Editing a minibinder against a bacterial DAK2 domain-containing protein

The target was a bacterial DAK2 domain-containing protein: MQSFPNAGGGAIVEAMAARIVENKAYLSEIDGKIGDGDHGVNMAKGFGMAAERLKGRDASLAEAFALLGEVLMGEIGGSMGPLYGMTFTEFAEAIEGREAIDAALFSTMLHKGL

The starting binder was: MSSSSSSSKEKLEKIIDLLLEILRNMEPIFTYLIIIKEDGKEEPSEEEKEKIMESFKNIKDLIKLFEKYLEEN

All structures and outcomes here are computed predictions that have not been tested by experiment.

1. The first candidate gave the binder phenylalanine in place of Leu12 and tryptophan in place of Tyr69. Its predicted binding was on par with that of the reference, meaning the best design so far, here the starting binder. The starting binder had no reliably modelled position on the target, and neither new aromatic side chain, one on each helix, found a lasting contact. Neither edit was kept.

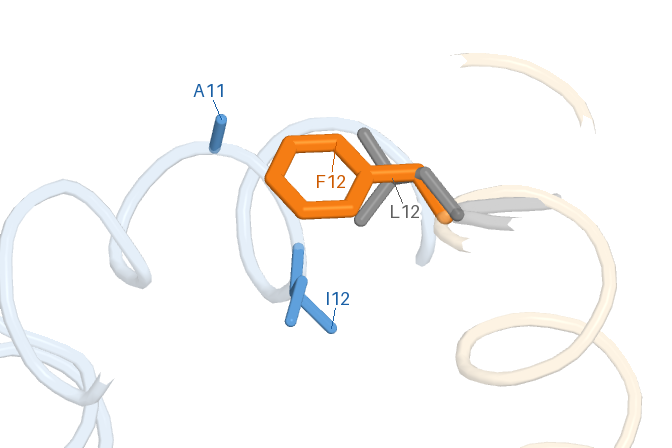
Phenylalanine in place of Leu12 near target Ala11 and Ile12, with the old side chain in gray, the new one in orange and target residues in blue. Dashes in these pictures mark polar contacts in a single prediction; a bond that most other predictions lack is treated as absent in the text.

2. Threonine in place of Ile22, lysine in place of Glu27, leucine in place of Tyr69 and tyrosine in place of Leu70 together produced no net change in predicted binding. With both helices edited, the binder's placement remained uncertain, leaving no contacts to interpret. The reference stayed.

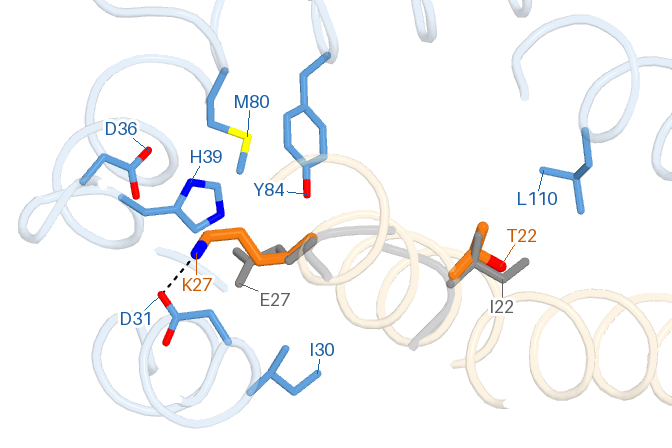
Lysine in place of Glu27 and threonine in place of Ile22, with target Asp31, His39, Tyr84 and Leu110.

3. With asparagine in place of Glu38 on the first helix and aspartate in place of Glu67 on the second, binding was expected to match the reference's. Removing one negative charge and shortening another acidic side chain did not settle the binder onto the target, and both edits were dropped.

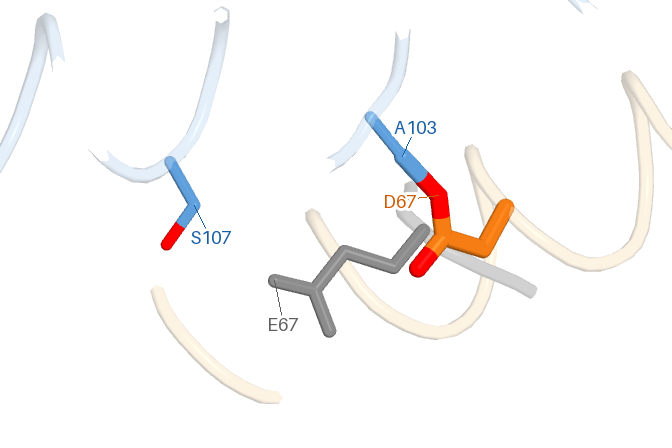
Aspartate in place of Glu67, beside target Ala103 and Ser107.

4. For predicted binding, methionine in place of Leu20 and alanine in place of Phe30 were inconsequential. The first helix gained a more flexible hydrophobic side chain and lost an aromatic ring, but no clear docking arrangement emerged. The reference was unchanged.

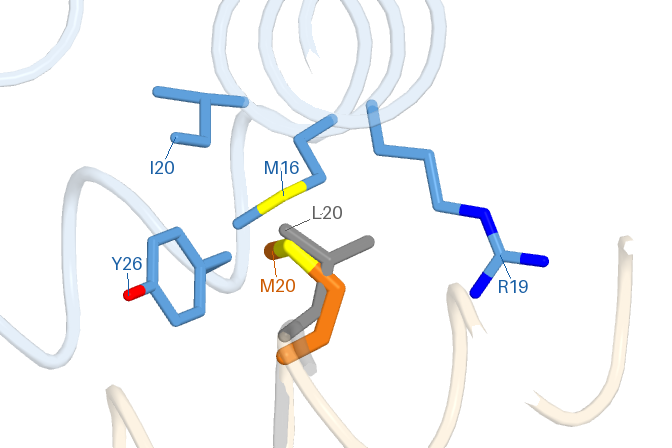
Methionine in place of Leu20, with target Met16, Arg19, Ile20 and Tyr26.

5. With tyrosine in place of Glu27, lysine in place of Ile35, aspartate in place of Glu38 and serine in place of Glu71, the modelled interaction kept the strength of the reference. On the first helix, Tyr27 lay against target Ile30, Asp31, His39 and Met80, with a hydrogen bond to Asp31 and a backbone hydrogen bond to target Tyr84. A ring tipped with a hydroxyl suits such a mixed polar and oily patch, so the contacts did not explain the lack of gain. The other new residues made no consistent contact, and nothing was carried forward.

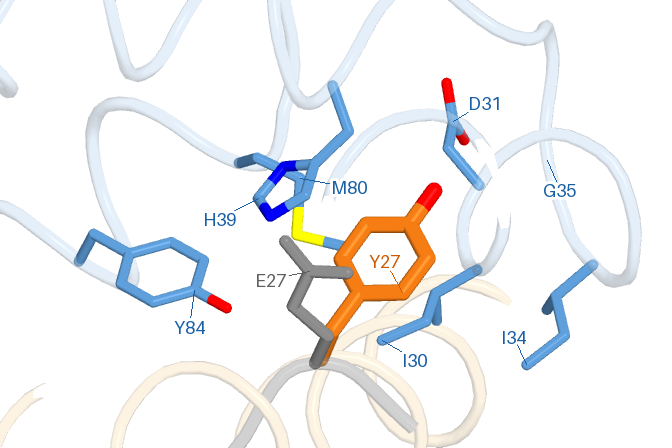
Tyrosine in place of Glu27, among target Ile30, Asp31, His39, Met80 and Tyr84.

6. Between the reference and a candidate with serine in place of Glu13 and lysine in place of Glu71, neither was predicted to be the better binder. Making both helices less negative left the binding geometry unresolved, and the edits were set aside.

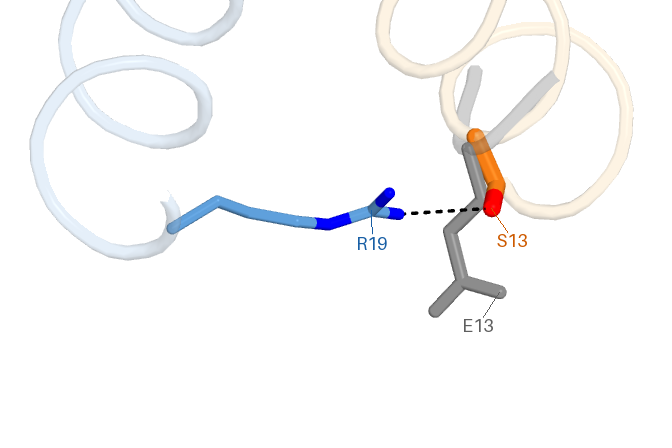
Serine in place of Glu13, near target Arg19.

7. A candidate with leucine in place of Lys11, phenylalanine in place of Glu13, alanine in place of Leu20 and arginine in place of Tyr69 was predicted to bind more weakly than the reference. Neither design could be placed reliably, so contacts could not explain the loss. All four edits were discarded.

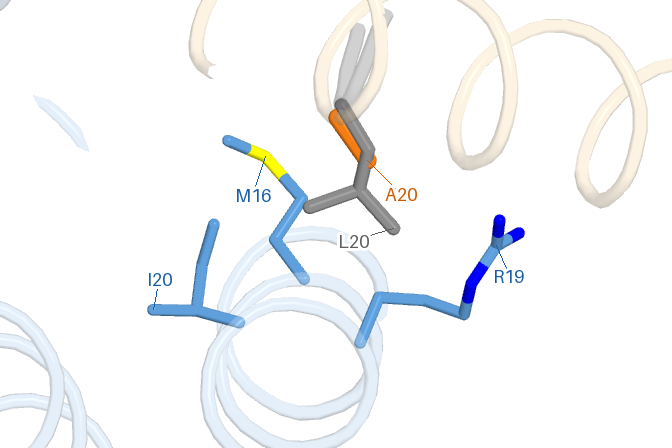
Alanine in place of Leu20, with target Met16, Arg19 and Ile20.

8. Introduced into the reference, serine in place of Glu13, phenylalanine in place of Ile15, histidine in place of Ile63 and phenylalanine in place of Glu71 left computed binding about the same. On the first helix, Phe15 nestled against hydrophobic target residues Phe4, Ile12 and Phe106, while Ser13 had no stable partner. On the second, His63 met target Leu110 and Phe71 met target Ala103. These plausible contacts brought no overall gain, so the reference stayed.

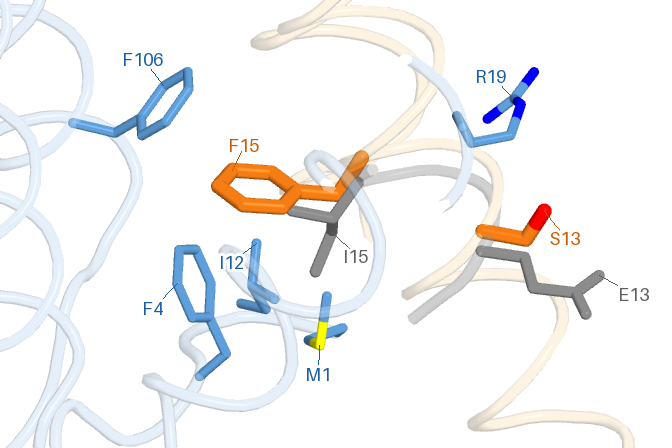
Phenylalanine in place of Ile15 and serine in place of Glu13, with target Phe4, Ile12, Arg19 and Phe106.

9. With proline in place of Ser2, expected binding was level with the reference's. Proline restricts the backbone, but in the binder's opening loop it led to no well-defined complex and was not retained.

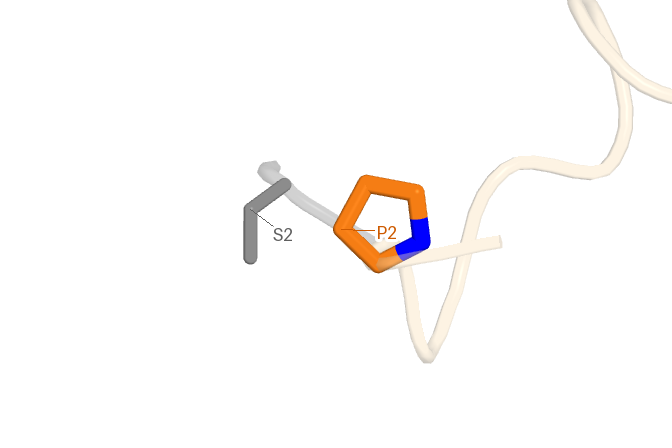
Proline in place of Ser2, with the old binder laid onto the new pose and no target residue close enough to draw.

10. Isoleucine in place of Glu67 and aspartate in place of Asn73 made no real difference to predicted binding. Ile67, on the second helix, rested against the small side chains of target Ala103 and Ser107, while the terminal Asp73 found no regular partner. This packing was apparently too little to matter, and neither edit was kept.

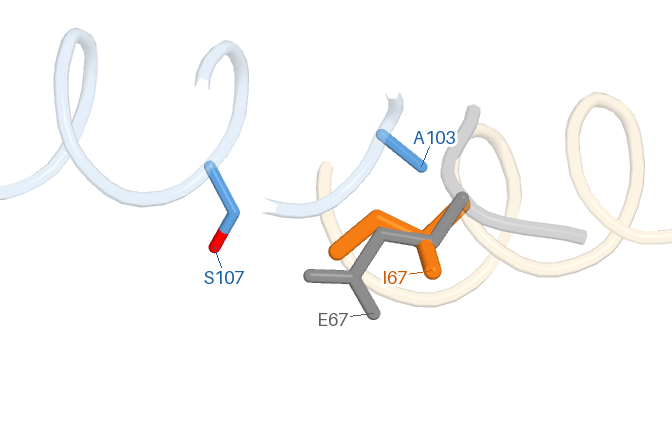
Isoleucine in place of Glu67, beside target Ala103 and Ser107.

11. With glutamate in place of Asp17, histidine in place of Leu23, arginine in place of Ile63 and tyrosine in place of Leu70, the modelled interaction lost strength against the reference. Three aliphatic helix residues became more polar, which may have eroded a hydrophobic face, but there was no dependable placement to confirm it. The starting binder remained the reference.

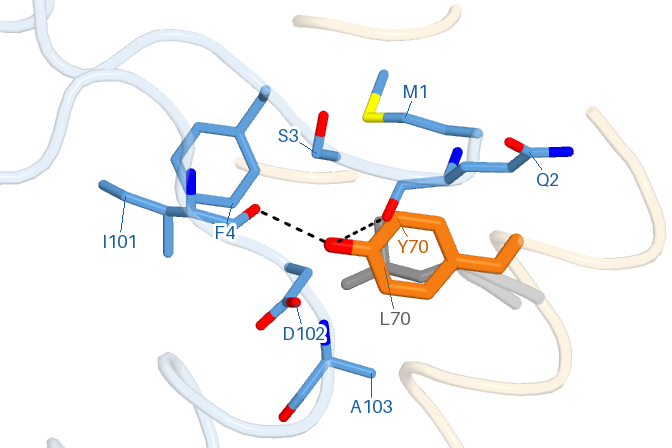
Tyrosine in place of Leu70, with target Met1, Gln2, Ser3, Phe4 and Ala103.

12. Between the reference and a candidate with valine in place of Ile16, isoleucine in place of Met26, lysine in place of Phe30 and leucine in place of Phe66, the better predicted binder was the candidate, by far. The binder now had a defined position. Along its first helix, Val16 sat against target Ile12, Ala15, Met16 and Arg19, and Ile26 met target Leu114. Lys30 lay along target Leu83, Tyr84 and Thr87, hydrogen bonding to Thr87 and the backbone of target Gly113. On the second helix, Leu66 touched target Phe106. Lysine plausibly suited its site because its carbon chain can pack while its amine donates hydrogen bonds, which phenylalanine's ring cannot do. No single edit could be credited, and all four entered the new reference.

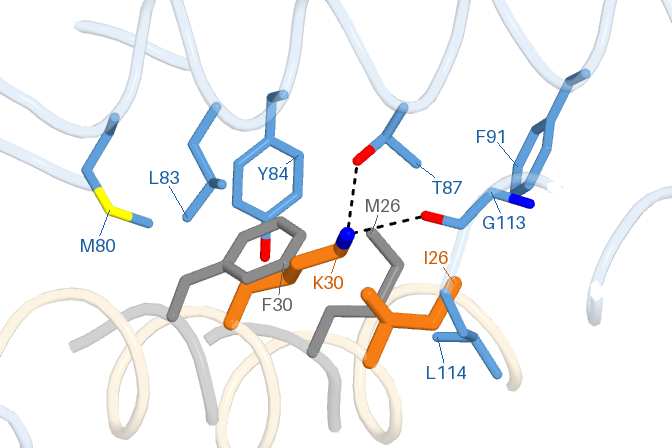
Lysine in place of Phe30 and isoleucine in place of Met26, with target Leu83, Tyr84, Thr87, Gly113 and Leu114.

13. A candidate with tryptophan in place of Ile22 and phenylalanine in place of Lys30 was predicted to bind more weakly than the reference. Ile22 had touched target Phe106 and Leu110, whereas Trp22 reached target Thr87, Phe91, Leu110 and Gly113. Phe30 lay against target Met80, Leu83 and Tyr84 but lacked the lysine's hydrogen bonds. Contacts shifted elsewhere too, with target Leu114 meeting binder Ile59 instead of Ile26. The added bulk, the lost bonds or both may have been responsible, and the edits were dropped.

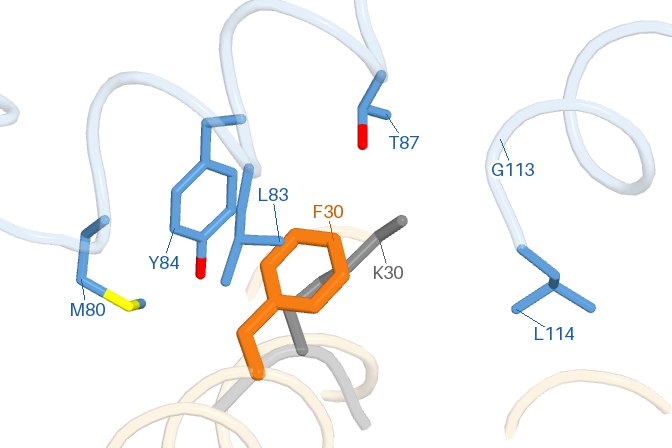
Phenylalanine in place of Lys30, with target Met80, Leu83, Tyr84, Thr87 and Gly113.

14. Introduced alone into the reference, alanine in place of Ile22 produced a gain in predicted binding. This first-helix position kept its contact with target Leu110 and gave up target Phe106. Nearby, binder Leu19 gained target Phe65, and binder Leu23 switched from target Phe47 to Phe88. Binder Lys30 and Ile34 lost their contacts with target Tyr84 and Ser79, respectively. The smaller side chain may have let the helix seat its neighboring leucines better among the target's aromatic rings. This candidate became the reference.

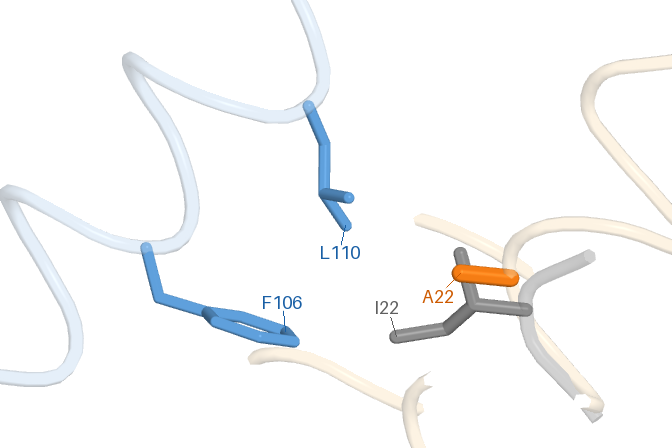
Alanine in place of Ile22, beside target Phe106 and Leu110.

15. With aspartate in place of Val16, tyrosine in place of Lys30, valine in place of Leu66 and tyrosine in place of Asn73, binding was expected to be far weaker than the reference's. The binder no longer had a reliable placement. Val16 had occupied a largely hydrophobic patch, where burying a charge would probably be costly despite target Arg19 nearby. Lys30 had supplied hydrogen bonds, and Leu66 had reached target Phe4 and Phe106, which a shorter valine might miss. Asn73 had only grazed target Met1. The edits' effects could not be separated, and none was kept.

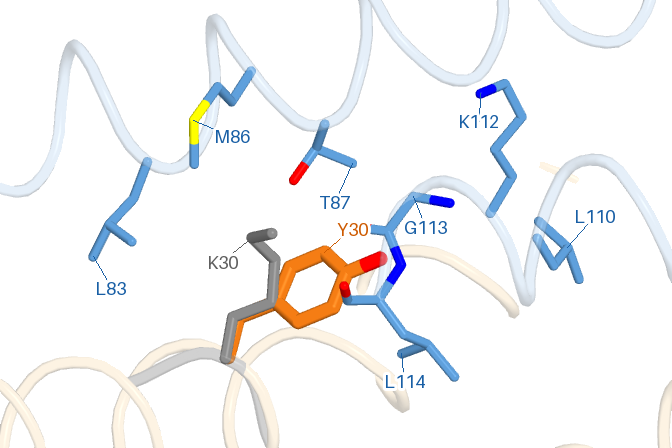
Tyrosine in place of Lys30, with the candidate laid onto the earlier design's pose near target Leu83, Thr87, Gly113 and Leu114.

16. For predicted binding, tryptophan in place of Ser3 and proline in place of Ser6 were beneficial. Neither serine had held a contact with the target. From the opening loop, Trp3 now spread its broad ring against target Phe4, Pro5, Gly8 and Ile12 and hydrogen bonded to the backbone of Pro5. Binder Pro6 made no lasting contact, though it may have shaped the start of the first helix. Elsewhere, binder Leu12 gained target Ala15, and Lys30 lost its hydrogen bond to target Thr87. The tryptophan's contacts offered a likely explanation, but the edits were not tested separately. Both were carried forward.

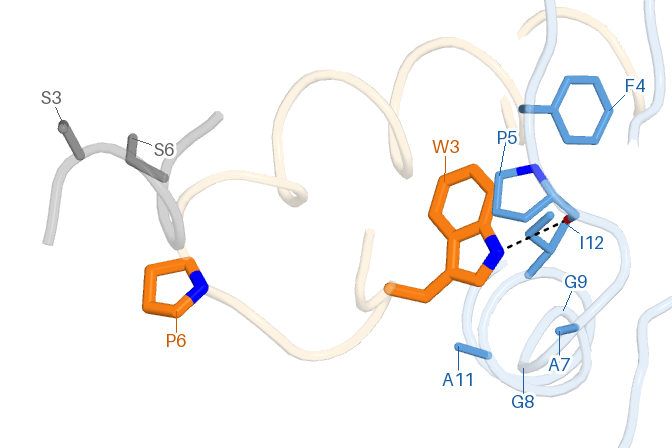
Tryptophan in place of Ser3 and proline in place of Ser6, with the old binder laid onto the new pose near target Phe4, Pro5, Gly8 and Ile12.

Candidate 16 was the best design overall, with a confidently modelled interface and far better predicted binding than the starting binder. It carried the new residues Trp3, Pro6, Val16, Ala22, Ile26, Lys30 and Leu66.

Its sequence was: MSWSSPSSKEKLEKIVDLLLEALRNIEPIKTYLIIIKEDGKEEPSEEEKEKIMESFKNIKDLIKLLEKYLEEN

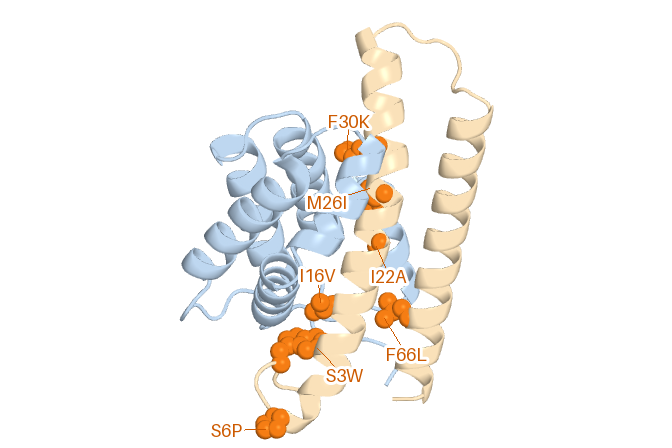
The whole final complex, with the target in pale blue, the binder in pale orange and side chains that differ from the start as orange spheres.

Against this target, the predictions favored a mostly aliphatic face on the binder's first helix. Leu12, Ile15, Val16, Leu19 and Leu20 covered the region around target Ile12, Met16 and Phe106, while Leu23 and Ile26 reached target Phe88 and Phe91, respectively. The second helix extended that face, with Phe56 on target Leu114, Ile63 on target Leu110, and Leu66 and Leu70 on target Phe4. Small alanine was preferred to isoleucine at binder position 22, the only gain traced to a single edit.

Around this core, the favored design had a lysine at position 30 that both packed and bonded to the backbone of target Gly113, and a large aromatic at position 3, accompanied by Pro6. Binder Asp17 formed a salt bridge with target Arg19, and binder Glu27 hydrogen bonded to target His39 and Tyr84. Although the evidence came from combined edits, the predictions argued against a charge at binder position 16, great bulk at 22, an aromatic ring at 30, and polar replacements along the hydrophobic face.